# Side-chain replacements in a minibinder against a penicillin-binding protein domain

This site posed a mixed chemical problem: a binder had to cover aromatic and aliphatic side chains, satisfy exposed backbone groups and accommodate several lysines, all on one surface. The target was a penicillin-binding protein transpeptidase domain-containing protein from Bacteroidales, possibly just one domain of it.

Target sequence: MKRYLLTVAFILSALFTNGQTISYDNTQQILTDVLMAQKALQGIVIFSDMKGNDIASADCRITKQGLKPCKQDFMNIVAEKSKQFSYGDCQADYAELKGLNVAAKGATVKANRKRHYWGCLTAYYPAENPQYRIFVIMEQDIRNGTYYGVPLCTPVVARMIETLKH

Starting minibinder, 78 residues: MKLSEDQKKKFFEFYVDNFPNFDDFSVDNESAEELIAMGKKAYKSDKASEEELREFFVNQIGMTESSFEKFFEKVKEA

Computed backbone of the complex, before any changes:
Amino acid sequence: MKRYLLTVAFILSALFTNGQTISYDNTQQILTDVLMAQKALQGIVIFSDMKGNDIASADCRITKQGLKPCKQDFMNIVAEKSKQFSYGDCQADYAELKGLNVAAKGATVKANRKRHYWGCLTAYYPAENPQYRIFVIMEQDIRNGTYYGVPLCTPVVARMIETLKH
Amino acid sequence: MKLSEDQKKKFFEFYVDNFPNFDDFSVDNESAEELIAMGKKAYKSDKASEEELREFFVNQIGMTESSFEKFFEKVKEA
């Protein structure tokens, strides 16, 4: 009961902020669309303020039986890795984020399973005096994708920024 | 000249298999020597530019600029 009241209050607060609304529903839709387009296995996105409060989040795993929550071992990565890359670390100039006014940094690492890897990306928006932080991590099978980790995640950030601008 | 798709595949697969953490490349990593050797071949034999290597390792893999500079210093050596 208390959890649902906090969620409702948060959504209403976001509707009154300057700019655009990010919700749990559109965050989920963005993540799901990108996972399917990339043929990725699972992913997590966390959209937060600069104080570390989560505004919206989503997790999704693509299976033959449909959409499922992420596996628990992957979810445990959120507690350990979601704070990777401080604002000062976010100096990379990613082509896919060009013109979006973000400060970002990503990484590509081996997953806990053979031939799987994780791409991750942290982005602060706007790039100067940021108001928001976006963390994305996605698991891919090297046999399903291309030779890239950070570009796996950039479409999520780009679509969330586009939503914020509208 | 530019990195071929086959070179990108080799770099990516080697990197993923041998650099398992969110940490950057380090010259002290046991796999660093082979990655540097692959970089030398691409740079010196196949004429891939510094910019192409930087694009791949920084923007696609996620090395920091500092780690890339250390890597590329080794790639340039004779």
């Amino acid at each position: 009961m208390k959890r649902y009241l906090l969620t409702v209050a948060f959504i209403l607060s976001a509707l009154f902020t300057n700019g655009q609304t990010i919700s749990y529903d559109n965050t989920q839709q963005i993540l799901t669309d990108v996972l399917m387009a990339q043929k990725a296995l699972q992913g997590i996105v966390i959209f937060s303020d600069m104080k570390g409060n989560d505004i919206a989040s989503a997790d999704c795993r693509i299976t033959k039986q449909g959409l499922k929550p992420c596996k628990q071992d992957f979810m445990n990565i959120v507690a350990e890795k979601s704070k990777q890359f401080s604002y000062g670390d976010c100096q990379a100039d990613y082509a896919e984020l060009k013109g979006l006014n973000v400060a970002a940094k990503g990484a590509t690492v081996k997953a806990n399973r053979k031939r799987h890897y994780w791409g991750c990306l942290t982005a602060y928006y706007p790039a100067e005096n940021p108001q928001y932080r976006i963390f994305v991590i996605m698991e891919q099978d090297i046999r399903n994708g291309t030779y890239y980790g950070v570009p796996l995640c950039t479409p999520v950030v780009a679509r969330m920024i586009e939503t914020l601008k509208h | 000249m530019k990195l071929s798709e086959d070179q990108k595949k080799k770099f990516f697969e080697f990197y993923v298999d041998n650099f398992p953490n969110f940490d950057d490349f380090s010259v002290d990593n046991e796999s660093a020597e082979e990655l540097i050797a692959m970089g030398k071949k691409a740079y010196k034999s196949d004429k891939a530019s510094e910019e192409e290597l930087r694009e791949f390792f920084v923007n696609q893999i996620g090395m920091t600029e500092s780690s890339f500079e250390k890597f590329f210093e080794k790639v340039k050596e004779a």

All structures were predicted, and every binding outcome was inferred from them rather than measured.

In the starting model, the binder's first helix lay against target Y117, I142, Y147 and Y148. Binder F22 reached from a loop toward target A107, V109 and C120, while binder positions 60 to 62 made hydrogen bonds through their backbone. Each mutant was compared with the working design, meaning the best sequence up to that point.

## K to F at position 9

This mutant was predicted to bind far worse than the start. Binder K9, in helix 1, had rested against target Y147. Phenylalanine might seem a natural partner for tyrosine, but the mutant could not be placed reliably on the target. Perhaps a rigid ring did not fit where a flexible chain had.

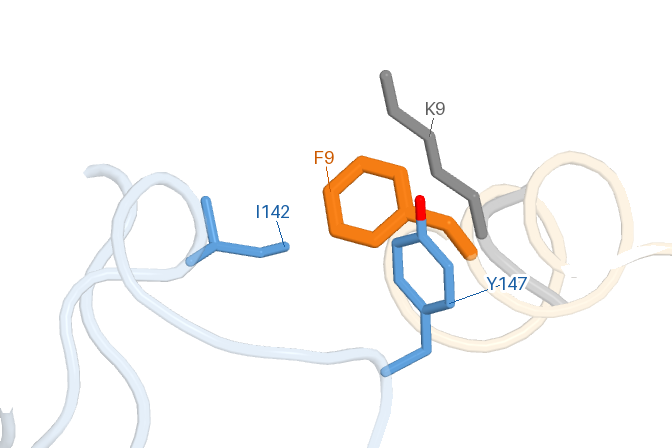
K to F at position 9, laid onto the earlier design's pose, with the old side chain gray, the new one orange, and target I142 and Y147 blue. Dashes in these pictures mark polar contacts in a single prediction; the text goes by what most predictions agree on, which may be fewer bonds.

## D to E at position 17

With glutamate here, the binder was predicted to bind better. In helix 1, D17 had only grazed target K110, whereas E17 formed a salt bridge with it. The extra methylene probably brought the same negative charge within reach of the lysine. This mutant became the working design.

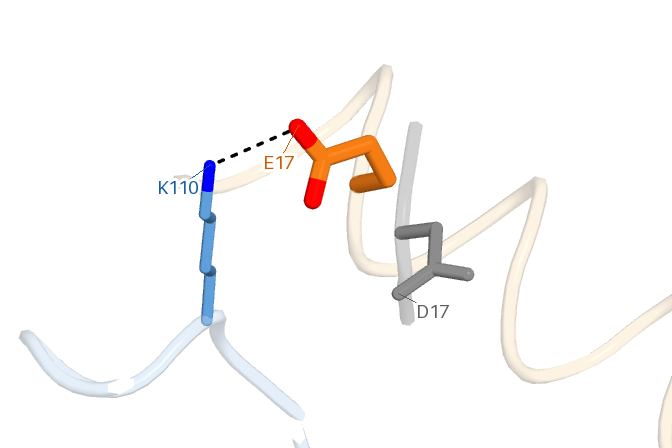
D to E at position 17, beside target K110.

## Q to T at position 60

Threonine made predicted binding worse. Binder Q60, in helix 3, had leaned on target Y148 and made backbone-to-backbone hydrogen bonds with G149 and V150. T60 touched target Y148 and P151 but lost the G149 bond, and binder K9 lost its contact with target Y147. Branching close to the main chain may have disturbed the backbone pairing.

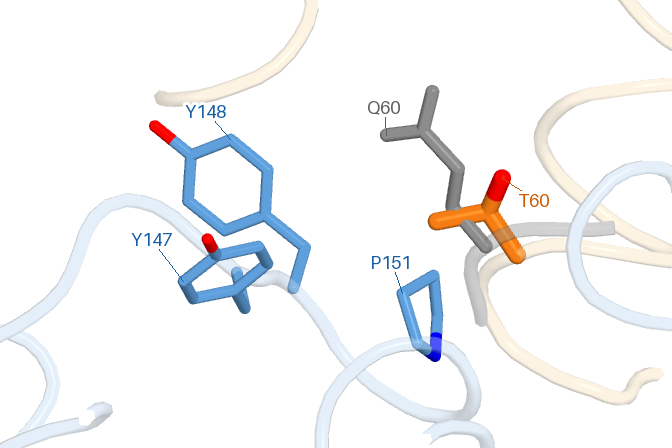
Q to T at position 60, with target Y147, Y148 and P151.

## G to Q at position 62

The glutamine mutant was predicted to bind far worse. The backbone of G62, in a binder loop, had hydrogen-bonded to target K105. Q62 instead lay against target A107, and the binder shifted, losing backbone hydrogen bonds from Q60 to target G149 and V150 and from I61 to target T108. Making room for a side chain apparently displaced the neighboring segment.

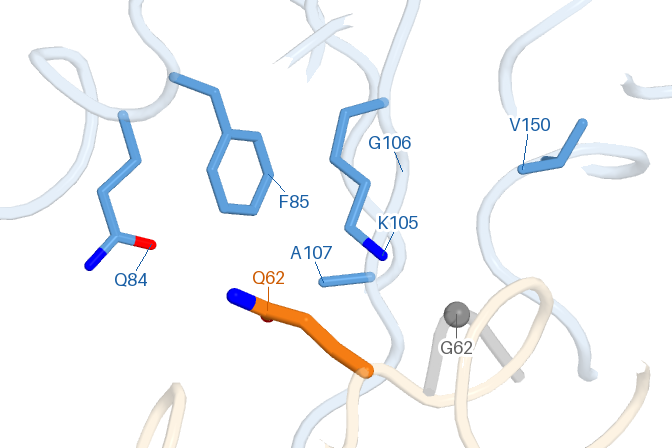
G to Q at position 62, near target F85, K105, G106 and A107.

## F to D at position 12

Predicted binding was much worse with aspartate. Binder F12, in helix 1, had nestled among target T108, Y117, I142, Y147 and Y148, and the mutant had no dependable binding arrangement. A small, charged group would likely leave this largely hydrophobic space unfilled and be costly to strip of water.

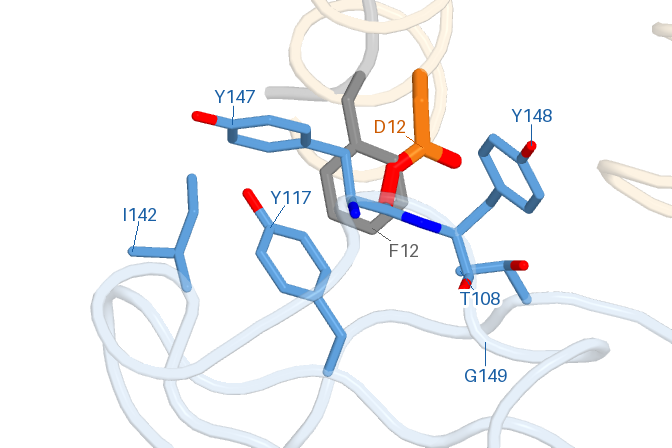
F to D at position 12, among target T108, Y117, I142, Y147 and Y148.

## I to A at position 61

Trimmed to alanine here, the binder was predicted to bind worse. This helix 3 residue made the same backbone hydrogen bonds to target T108 before and after, so the contacts did not explain the decline. The larger isoleucine may have helped hold that backbone in place.

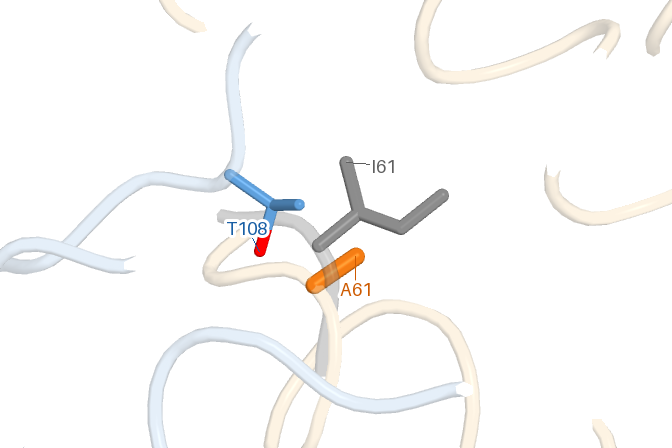
I to A at position 61, next to target T108.

## G to H at position 62

Histidine gave a mutant predicted to bind far worse. Where glycine had offered a backbone hydrogen bond to target K105, no convincing complex emerged. As with glutamine, crowding at the binder loop was a plausible cause.

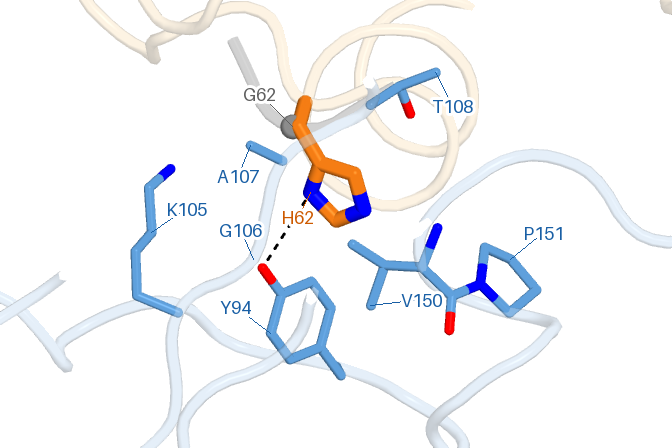
G to H at position 62, with nearby target residues including Y94, K105, A107 and V150.

## G to T at position 62

This replacement, too, was predicted to bind much worse. Although smaller than histidine, threonine also left the binder's placement uncertain, with no assured bond to target K105. The loop probably needed glycine's tiny size, or backbone angles that other residues adopt poorly.

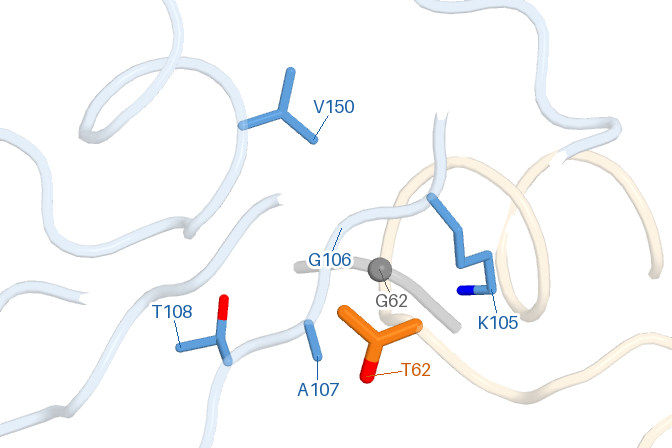
G to T at position 62, alongside target K105 through T108 and V150.

## K to E at position 9

Reversing the charge led to worse predicted binding. Binder K9 had lain against target Y147, but E9 only brushed Y148, and binder P20 lost contact with target K110. Together with the phenylalanine result, this suggested that lysine's long, flexible, positively charged side chain suited the tyrosine ring.

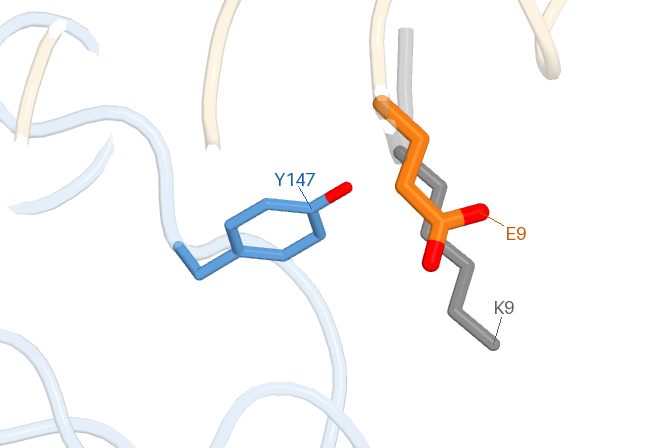
K to E at position 9, beside target Y147.

## V to Q at position 16

The binder carrying Q16 was predicted to bind far worse. Like valine, this helix 1 glutamine touched target K110, and it added a hydrogen bond to the backbone of target H116. Binder K8 and F56 also gained contact with target Y148. These gains did not account for the result, though partly burying a polar amide may have cost more than the new bond returned.

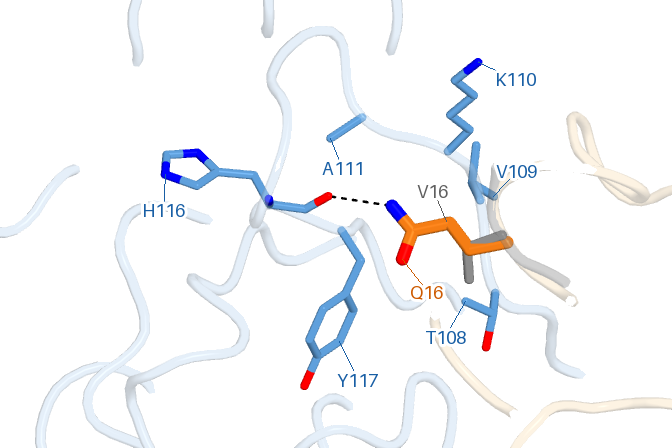
V to Q at position 16, near target K110, H116 and Y117.

## F to M at position 22

Much worse binding was predicted for methionine. From its binder loop, F22 had contacted target K81, Q84, F85, A107, V109 and C120. M22 no longer reached V109, while binder K9 and P20 came away from target Y147 and K110, respectively. A flexible hydrophobic chain seemed unable to reproduce the ring's fit.

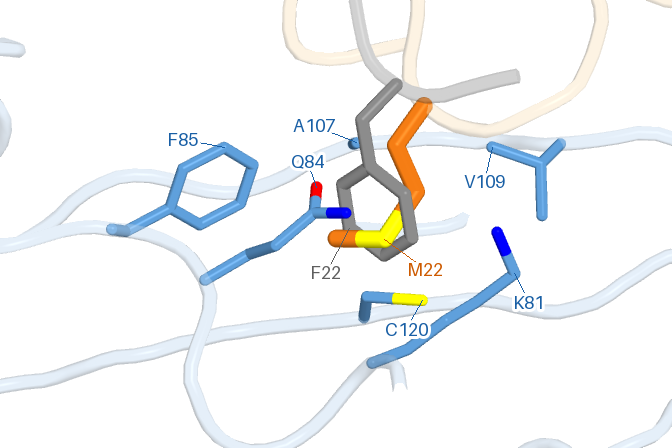
F to M at position 22, among target K81, Q84, F85, A107, V109 and C120.

## F to H at position 22

The histidine mutant was predicted to bind far worse. Phenylalanine's fit around target F85, A107 and V109 gave way to a complex that could not be modelled with confidence. Histidine retained a ring, but presumably one too small and polar for this pocket.

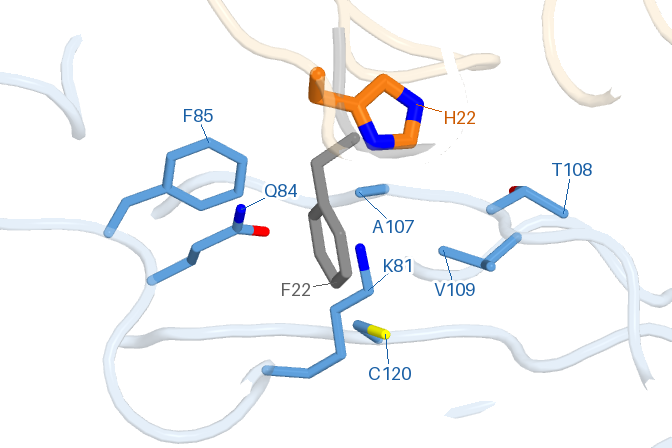
F to H at position 22, with surrounding target residues including F85, A107, V109 and C120.

## F to I at position 22

With isoleucine, the design was predicted to bind worse. I22 kept none of phenylalanine's target contacts consistently, and binder P20 separated from target K110. A short, branched chain probably lacked the reach, although the contacts did not reveal why the penalty was milder than for methionine.

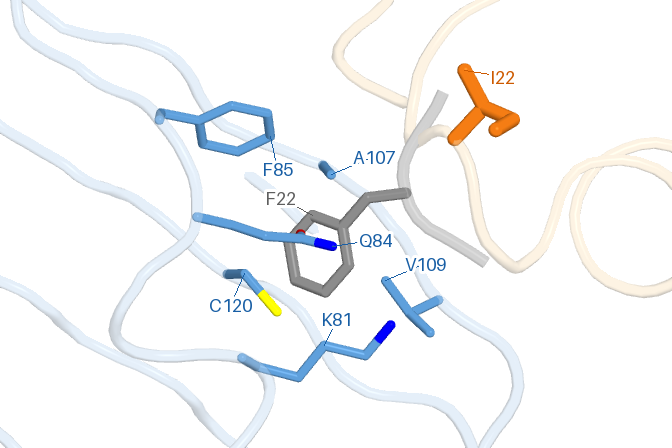
F to I at position 22, shown with target K81, Q84, F85, A107, V109 and C120.

## F to L at position 11

Leucine yielded a mutant predicted to bind better. Neither residue at this helix 1 position made lasting contact with the target, so the interface offered no direct explanation. Leucine may have eased packing within the binder, next to F12. The replacement joined E17 in the working design.

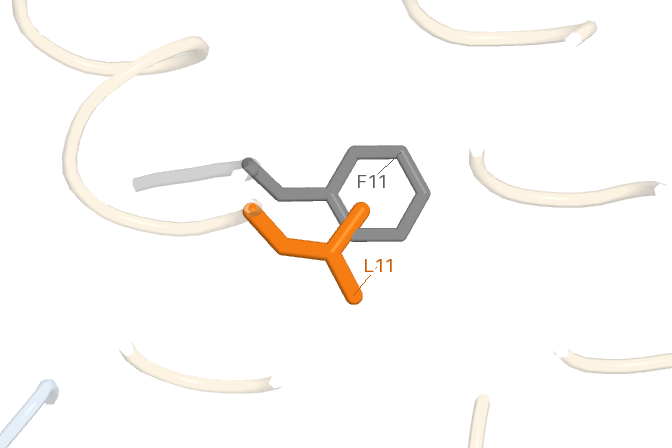
F to L at position 11, with no target residue close enough to draw.

## E to K at position 65

This charge reversal was predicted to bind far worse. Binder E65, in helix 4, had made no persistent target contact. K65 formed a salt bridge with target D93, and binder Q60 gained contact with target P151. The added contacts left the outcome unexplained, though a disturbed charge balance within the binder was one possibility.

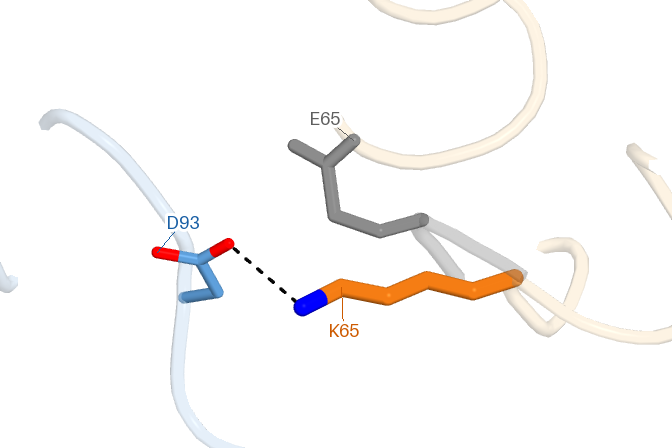
E to K at position 65, beside target D93.

## The final design and what the target favored

The best design carried D to E at position 17 and F to L at position 11. It was predicted to bind far better than the start, with a confidently modelled interface.

Final sequence: MKLSEDQKKKLFEFYVENFPNFDDFSVDNESAEELIAMGKKAYKSDKASEEELREFFVNQIGMTESSFEKFFEKVKEA

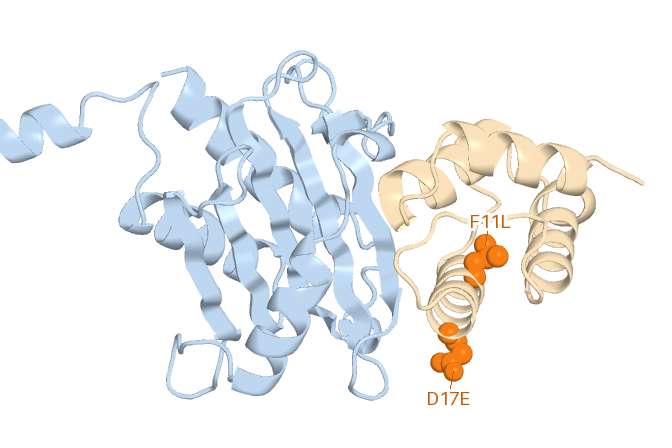
The whole final complex, with the target pale blue, the binder pale orange, and the replaced side chains at positions 11 and 17 as orange spheres.

The predictions favored phenylalanine anchors at binder positions 12 and 22. Along helix 1, they preferred lysine at 9 against target Y147, compact nonpolar valine at 16, glutamate at 17 to reach target K110, and leucine at 11, off the interface. Binder Q60 and I61 supplied the backbone pairing with target G149, V150 and T108, and fared best with glycine at 62.

They argued against adding a side chain at 62, shortening those at 60 or 61, making 12 or 16 polar, or replacing K9 or F22. Lysine at 65 was also one to avoid: as with glutamine at 16, a new polar contact came with far worse predicted binding.